# Mutating an antibody Fv against an Amycolatopsis DUF1579 protein

The target, a DUF1579 domain-containing protein from Amycolatopsis (possibly just one domain of it): MDTRLIGYWSDQEVHPGSPEYTELGFRADGSGWMYWASWSTEFVVHRFGWHLPAPGMLIGRLHLTVGGEWSMDGGDVTHLAEYREEVDTVVELGWAIGPGPELTLDRPLDDALGGRRFRPVEEGGTDPTPAGA

The starting antibody Fv: VH: QVQLLQSGAELVRPGSSVKISCKASGYTNKYSKNHWVKQRPGQGLEWIGQIRPLTGRTHYNGNFRDKATLTADKSSSTAYMHLSSLTSEDSAVYFCARDNGTIAAFEYWGQGTLVTVSA VL: DIQMTQSPASLSVSVGETVTITCRASENIGNFLIWYQQKQGKSPQLLVYAADILEDGVPSRFSGSGSGTQYSLKINSLQSEDFGSYYCQHLRYSSSTFGAGTKLEIK

Here is the predicted structure of the unmutated complex.
């Protein structure tokens, strides 16, 4: 199993000042999550299983989507989950890690949202799913 | 290509109400929101509020919180704005708009609905 | 409430000139600054979002810039089709305000 993908990734440094933010978490147990948020106080979380069937190929099986709005008080971010959907969606995409390191996907994990180029999160990510995930 | 088609012009009396519709056709982003904007003759643009069709969640400009009520029917891809207790101050063109879901910019605009409040 | 101060209110210029329109927010809006063009009797059309990203199909003579509370729209080498009204907008925190607008007129 290619272990370079395992960890936490963010597109924040790729587009400083972007009105949106995407984070990916890939865990060694084959679980993962995608977090998207905007400065218009929206967020979406996808939870998925993943595996690498071939070099440069990623399969994600989405099984949960949670979304809603976030708010900030004194620098603390709070998420209000407004919907929760159990899904069974398979996504197949190409991936590569280049200099930087920089993770590149050949398409977004959710085509309705952005996020294709990512840098490592050195402080380790926190799963953003609201309680009960 | 998204198109937004609004309901037709309204000529109404003071104290009455109107409901304006905005139907989207073509592909729309699942997370997109509907917005409403007022423009009085010769005046600028004034944001009224927004609704997320996915959840029905609304946010309003405070000046319109007691004037406008936003609803959406996601099965028909139609957003609605109800304006109550109409006065001459409410005579305007009302636009619906739709953002692209990721950046909140109003990428698509309806043609506008003229509301004329006349005694 | 975030107020948007747009200037100038009107501008009379000739084809080929360079124009700058400014927008000042009463507090930091990040890069949630949007620019629209509205021609007489028409719906507004998106020009720039995220302060400096041009919408598809917008000519490269348009550019946006700024951060924090101060933002600008620049039109290089003005064309006859660029006359009309321009509006800035913020949409941070599920709230929005438009600037009062700038009417760009032919001299």
């Amino acid at each position: 199993m290619d272990t370079r993908l395992i960890g936490y990734w963010s597109d924040q440094e790729v587009h400083p000042g972007s009105p949106e933010y995407t984070e990916l978490g890939f865990r060694a147990d084959g679980s993962g999550w995608m977090y998207w948020a905007s400065w218009s106080t929206e967020f979406v979380v996808h939870r998925f299983g993943w595996h690498l069937p071939a070099p440069g190929m990623l399969i994600g099986r989405l099984h949960l989507t949670v979304g809603g709005e976030w708010s900030m008080d004194g620098g603390d971010v709070t998420h209000l989950a407004e919907y929760r959907e159990e899904v069974d969606t398979v996504v197949e995409l190409g991936w590569a890690i280049g200099p930087g390191p920089e993770l590149t996907l050949d398409r977004p994990l959710d085509d309705a949202l952005g996020g294709r180029r990512f840098r490592p999160v050195e402080e380790g990510g926190t799963d953003p799913t609201p309680a009960g995930a | 290509q998204v198109q937004l088609l609004q309901s037709g012009a309204e000529l109404v009396r003071p104290g009455s109400s109107v409901k304006i519709s905005c139907k989207a056709s073509g592909y729309t982003n699942k997370y997109s929101k509907n917005h409403w904007v007022k423009q009085r003759p010769g005046q600028g643009l004034e944001w009224i509020g927004q609704i997320r069709p996915l959840t029905g969640r609304t946010h309003y400009n405070g000046n319109f919180r007691d004037k406008a009520t936003l609803t959406a029917d996601k099965s028909s891809s139609t957003a609605y704005m109800h304006l109550s207790s109409l006065t001459s101050e409410d005579s305007a063109v009302y636009f619906c708009a739709r953002d692209n879901g990721t950046i909140a910019a109003f990428e698509y605009w309806g043609q506008g609905t003229l509301v004329t409040v006349s005694a | 409430d975030i107020q948007m101060t747009q200037s100038p209110a009107s501008l009379s210029v000739s084809v080929g000139e360079t124009v700058t329109i400014t927008c000042r927010a009463s507090e930091n809006i990040g890069n949630f600054l949007i620019w629209y063009q509205q021609k007489q009797g028409k719906s507004p059309q998106l020009l720039v979002y995220a302060a400096d990203i041009l919408e598809d199909g917008v000519p490269s003579r348009f550019s946006g810039s700024g951060s924090g509370t101060q933002y600008s729209l620049k039109i290089n080498s003005l064309q006859s089709e660029d006359f009309g009204s321009y509006y800035c907008q913020h949409l941070r925190y599920s709230s929005s305000t438009f600037g009062a607008g700038t009417k760009l007129e032919i001299k």

Numbering is sequential along each chain. Antibody residues are labelled VH or VL, and unlabelled residues belong to the target. All structures and binding effects here are predictions; none were measured.

The site mixes acidic and hydrophobic surfaces. VH Lys30, Lys33, Arg52 and Arg57 form salt bridges among the target's Glu42, Glu69, Glu82 and Glu85. VH Tyr31 lies against Val44, Ala112 and Leu113, while CDR-H3 reaches Trp36, Leu113 and Pro19. VL covers Pro19 and the stretch from Trp39 to Thr41.

Each mutant is made from, and compared with, the current lead, which is initially the starting Fv.

## VH Tyr31Phe and VH Thr102Lys

Predicted binding is essentially unchanged, so the current lead stays. Without a hydroxyl, VH Phe31 loses the hydrogen bond to Asp110, though it still touches Val44 and Leu113. VH Lys102 gives up threonine's contact with Leu113 and forms a salt bridge with Glu20. The Fv also repositions, separating VH Asn29 from Ala112 and VH Lys30 from Glu85. Gains and losses may cancel.

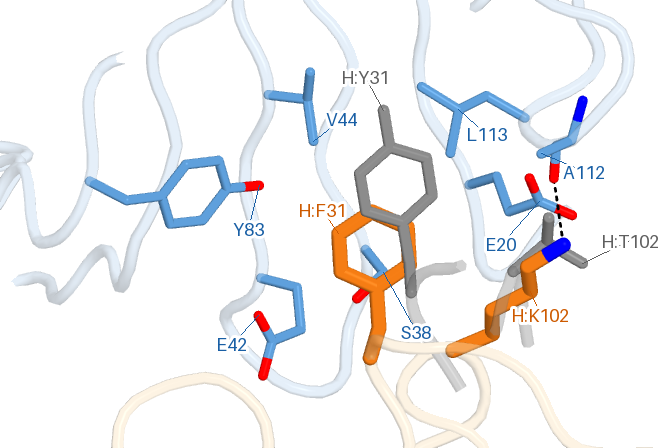
VH Tyr31Phe and VH Thr102Lys near Glu20, Val44 and Leu113, with old side chains gray, new ones orange and target residues blue. Throughout, dashed lines are the polar contacts of just the one model drawn; a bond that most other predictions lack is treated as absent in the text.

## VL Arg92Leu

This mutant is about as likely to bind as the current lead, by the model, and is not kept. Leucine rests against Trp39 as arginine did, suggesting that this contact needs no positive charge.

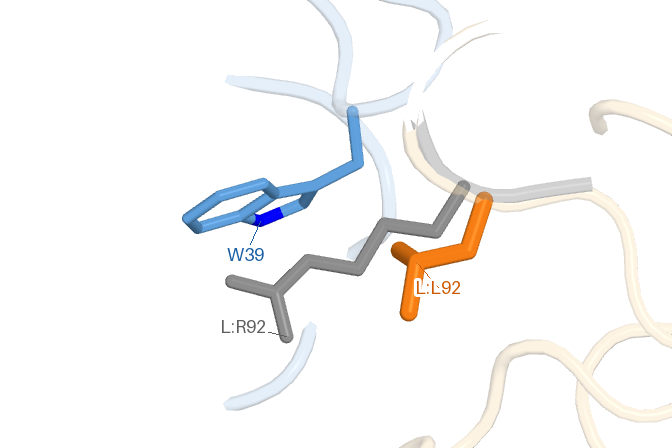
VL Arg92Leu beside Trp39.

## VH Thr102Asn and VL Asn31Tyr

The pair leaves predicted binding about level and is dropped. VH Asn102 trades threonine's contacts with Trp36 and Leu113 for a hydrogen bond to Glu20. VL Tyr31 still touches Gly17 but loses asparagine's hydrogen bond to its backbone.

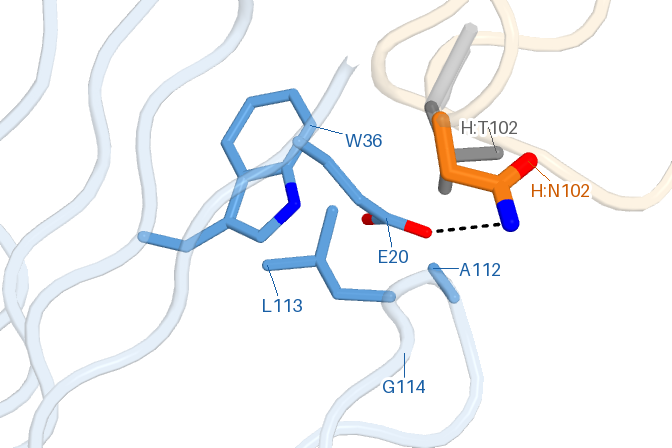
VH Thr102Asn among Glu20, Trp36 and Leu113.

## VL Phe32Leu and VL Ala50Val

The result is neither a better nor a poorer predicted binder, and the current lead stands. VL Leu32 retains the ring's contacts with Pro19 and Trp39 but not Ser40, while VL Val50 meets Pro19 as alanine did. This patch appears to accept different hydrophobic shapes.

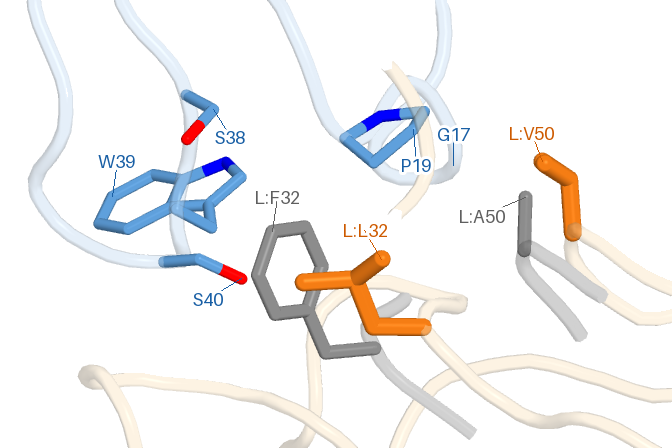
VL Phe32Leu and VL Ala50Val around Pro19, Trp39 and Ser40.

## VL Asn31Lys and VL Arg92Ile

This mutant is a better predicted binder and becomes the current lead. VL Lys31 stays against Gly17, now hydrogen bonding backbone to backbone, and VL Ile92 takes over arginine's contact with Trp39. Such similar contacts do not explain the gain, and neither mutation can be credited alone.

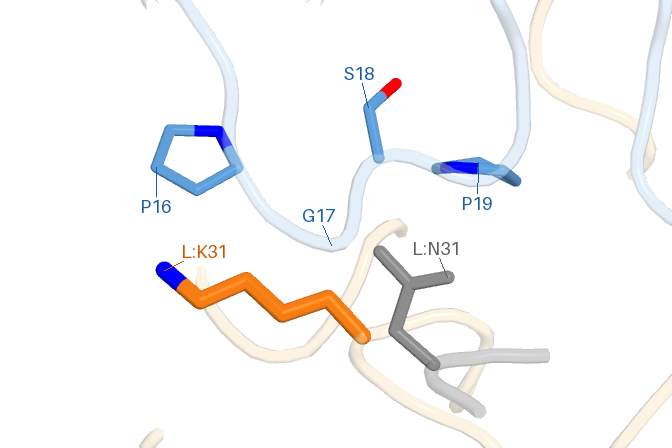
VL Asn31Lys beside Gly17 and Pro19.

## VH Gly101Pro

The mutation is predicted to stabilize the complex and is carried forward. Glycine only grazes Trp36, whereas proline sets its ring against it. Nonpolar contact suits tryptophan, and proline may also restrain CDR-H3 in a useful shape. The gain comes despite VH Asp99 approaching the like-charged Glu42 and VH Asn29 easing away from Ala112.

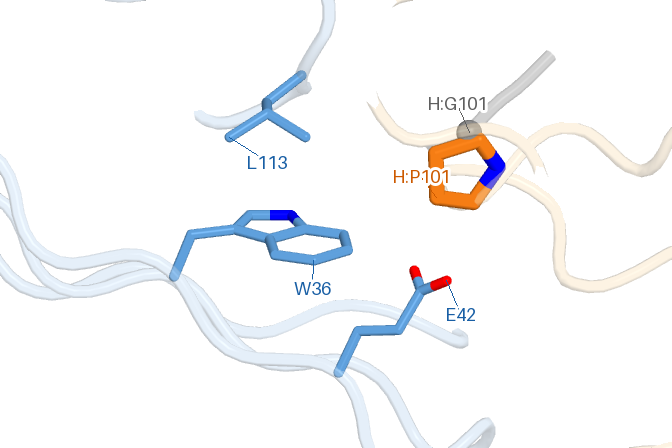
VH Gly101Pro with Trp36, Glu42 and Leu113.

## VH Pro101Lys and VH Ile103Tyr

This is a far poorer predicted binder, and it is discarded. VH Lys101 still touches Trp36 and adds contact with Leu113 and a salt bridge to Glu20. VH Tyr103 leans on Pro19, which isoleucine hardly reached. Although VH Thr102 loses Leu113, the contacts do not account for so large a drop. Losing proline's rigidity or accommodating a bulky tyrosine could each be responsible.

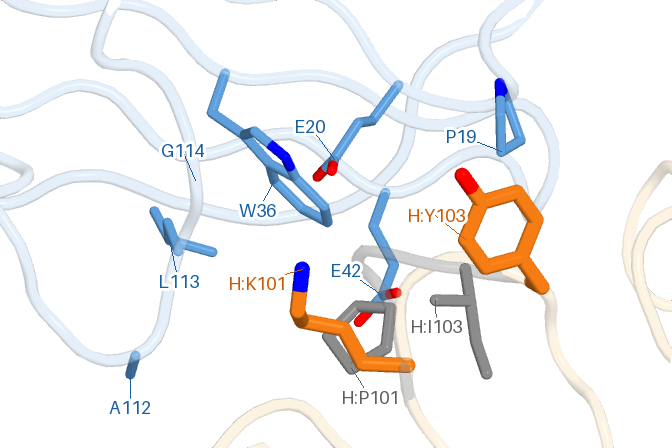
VH Pro101Lys and VH Ile103Tyr near Pro19, Glu20, Trp36 and Leu113.

## VH Tyr31Gln

By the model, this mutant is less likely to bind, so tyrosine stays. Glutamine keeps Val44 and Leu113, reaches Trp36 and hydrogen bonds to Tyr83, but loses Ala112 and the hydrogen bond to Asp110. Nearby, VH Asn29 loses its bond to the Ala112 backbone. Since the earlier phenylalanine mutant held level without the Asp110 bond, the ring may matter more than the hydroxyl, though that mutant also carried VH Lys102.

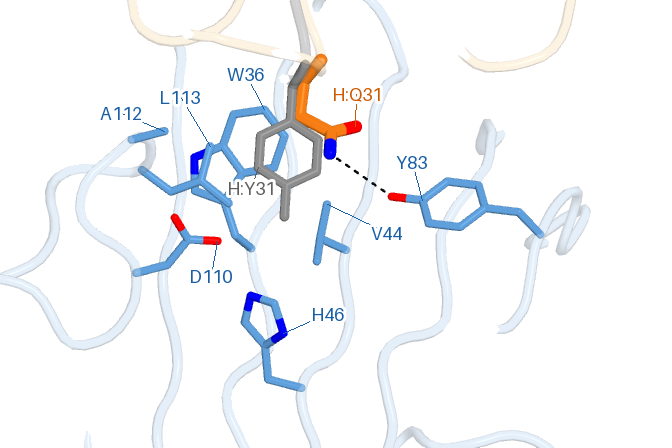
VH Tyr31Gln among Val44, Tyr83, Asp110, Ala112 and Leu113.

## VH Arg52Ile and VL Ser94Gly

Together these are predicted to destabilize the complex, and neither is kept. In the current lead's model, VH Arg52 only brushes Glu42, Glu82 and Tyr83; isoleucine instead sits against Glu69. VL position 94 exchanges a faint contact with Glu69 for one with Thr41. Removing a positive charge among glutamates is a plausible cost, but glycine could also loosen CDR-L3.

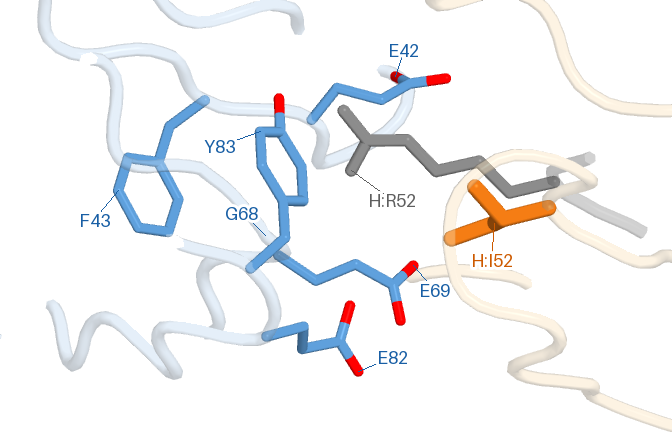
VH Arg52Ile amid Glu42, Glu69, Glu82 and Tyr83.

## VL Ile92Ser and VL Tyr93Ile

The mutant is a poorer predicted binder, leaving the current lead in place. VL Ile92 has no consistent target contact in this comparison, and serine merely skims Ser40. VL Ile93 swaps tyrosine's Thr41 contact for Glu42, Glu69 and a backbone hydrogen bond with Ser40. A branched hydrophobe may suit those acids badly, or VL Ile92 may support the loop; the contacts do not settle it.

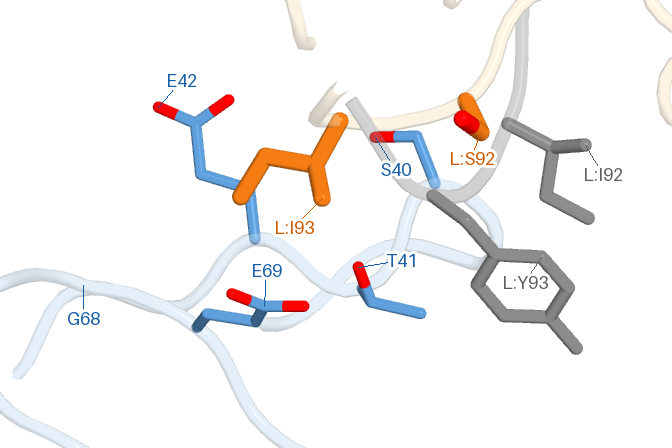
VL Ile92Ser and VL Tyr93Ile near Ser40, Thr41, Glu42 and Glu69, with the old binder overlaid on the new pose.

## VH Thr102Arg and VH Ala104Ser

The model makes this mutant more likely to bind, and it becomes the current lead. VH Arg102 preserves threonine's contacts with Glu20 and Leu113 and adds a salt bridge to Glu20, as suits a long side chain with a charged tip. VH Ser104 turns alanine's marginal contact with Ser40 into a hydrogen bond. VH Asp99 also leaves Glu42, presumably easing repulsion. Either mutation, or both, could supply the gain.

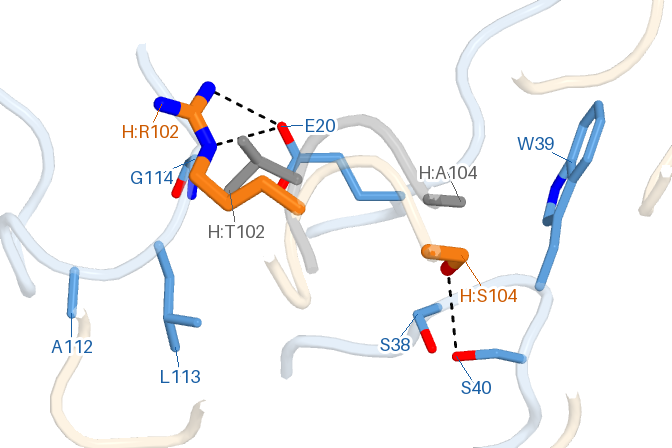
VH Thr102Arg and VH Ala104Ser with Glu20, Ser40 and Leu113.

## VH Thr55Ser and VH Arg57Ser

Predicted stability hardly moves, and the serines are not adopted. VH Ser55 keeps Tyr83 but loses threonine's hydrogen bond to Glu82, while VH Ser57 touches Glu82 as arginine did. VH Arg52 switches its salt bridges from Glu42 and Glu82 to Glu85, and VH Lys30 pairs with Asp110. The abundance of acids may let charges find substitute partners.

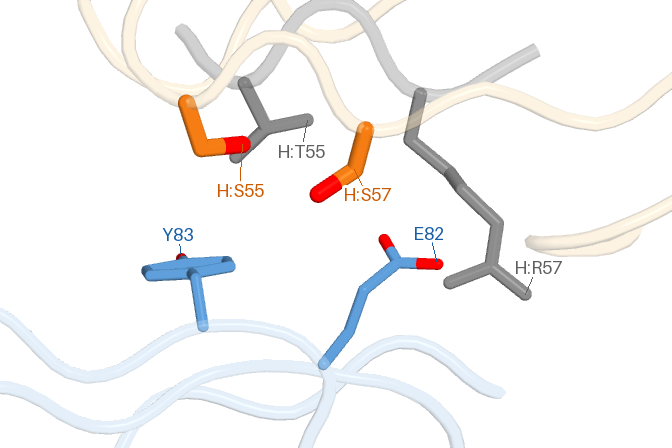
VH Thr55Ser and VH Arg57Ser beside Glu82 and Tyr83.

## VH Arg102Gly

Glycine here is predicted to destabilize the complex and is not retained. The salt bridge and the Leu113 contact disappear, leaving only a glancing approach to Glu20. This single mutation supports a contribution from the arginine side chain, although added backbone flexibility may also cost something.

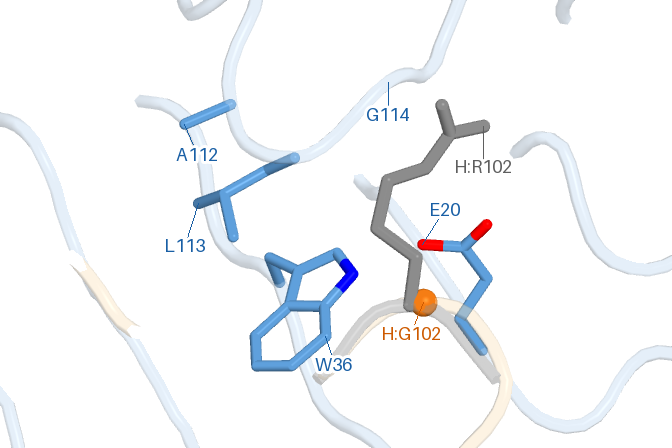
VH Arg102Gly near Glu20, Trp36 and Leu113.

## VH Arg102Tyr

This mutant is much less likely to bind, by the model, so arginine remains. Tyrosine keeps Leu113 but loses Glu20 altogether. Bulk evidently cannot replace the charge pairing, and a drop larger than glycine's suggests that the rigid ring also fits poorly.

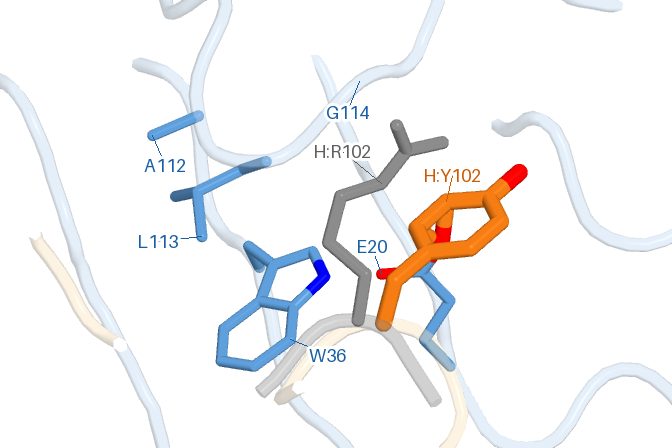
VH Arg102Tyr with Glu20, Trp36 and Leu113.

## VL Tyr93Ala

Alanine gives a comparable predicted binder, and the current lead is unchanged. Tyrosine's contacts with Gly68 and Glu82 go, including the hydrogen bond to Glu82. The backbone still bonds to Ser40 and Thr41, contacts with Glu42 and Glu69 persist, and VL Ser94 gains a hydrogen bond to Glu69. The backbone therefore seems to do much of the work here.

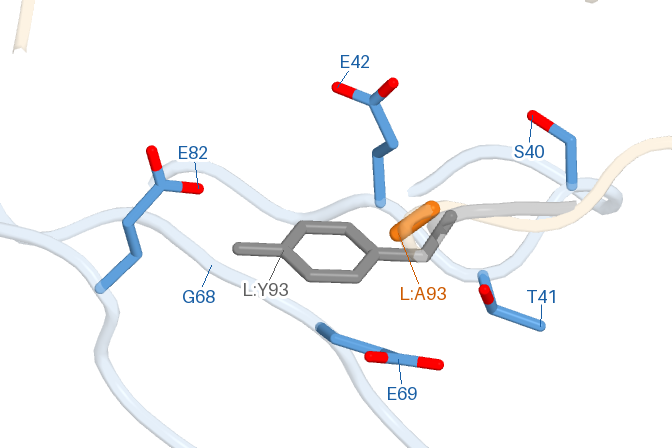
VL Tyr93Ala among Ser40, Thr41, Glu69 and Glu82.

## The final design

The best design carries VH Gly101Pro, VH Thr102Arg, VH Ala104Ser, VL Asn31Lys and VL Arg92Ile. It is a far better predicted binder than the starting Fv, with a confidently modelled interface.

Its sequences: VH: QVQLLQSGAELVRPGSSVKISCKASGYTNKYSKNHWVKQRPGQGLEWIGQIRPLTGRTHYNGNFRDKATLTADKSSSTAYMHLSSLTSEDSAVYFCARDNPRISAFEYWGQGTLVTVSA VL: DIQMTQSPASLSVSVGETVTITCRASENIGKFLIWYQQKQGKSPQLLVYAADILEDGVPSRFSGSGSGTQYSLKINSLQSEDFGSYYCQHLIYSSSTFGAGTKLEIK

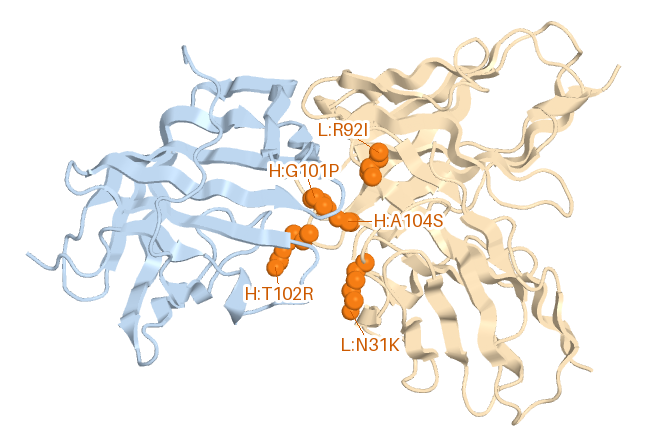
The final complex, with the target pale blue, the binder pale orange and side chains that differ from the start as orange spheres.

## What this target wants from a binder

The predictions favor a CDR-H3 with proline at VH 101 against Trp36 and arginine at VH 102 spanning Leu113 and Glu20. Serine at VH 104 adds a hydrogen bond to Ser40, though its separate contribution is unknown. VH 31 appears to want an aromatic ring against Val44 and Leu113, with tyrosine also bonding to His46 and Asp110. Positive side chains at VH 30, 33 and 52 complement Glu85, Glu42 and Glu82.

In VL, the predictions favor Lys31 and Ile92 as a pair, which finally sit against Trp39 and Thr41 respectively. VL 93 seems to need its backbone bonds to Ser40 and Thr41 more than its ring. VL 32 and 50 tolerate modest hydrophobic swaps, and VH 55 and 57 tolerate serine.

The predictions argue against glutamine at VH 31 and against glycine or, especially, tyrosine at VH 102. They also disfavor the pairs VH Lys101 with VH Tyr103, VH Ile52 with VL Gly94, and VL Ser92 with VL Ile93. Even on this acidic site, an extra salt bridge does not guarantee better predicted binding.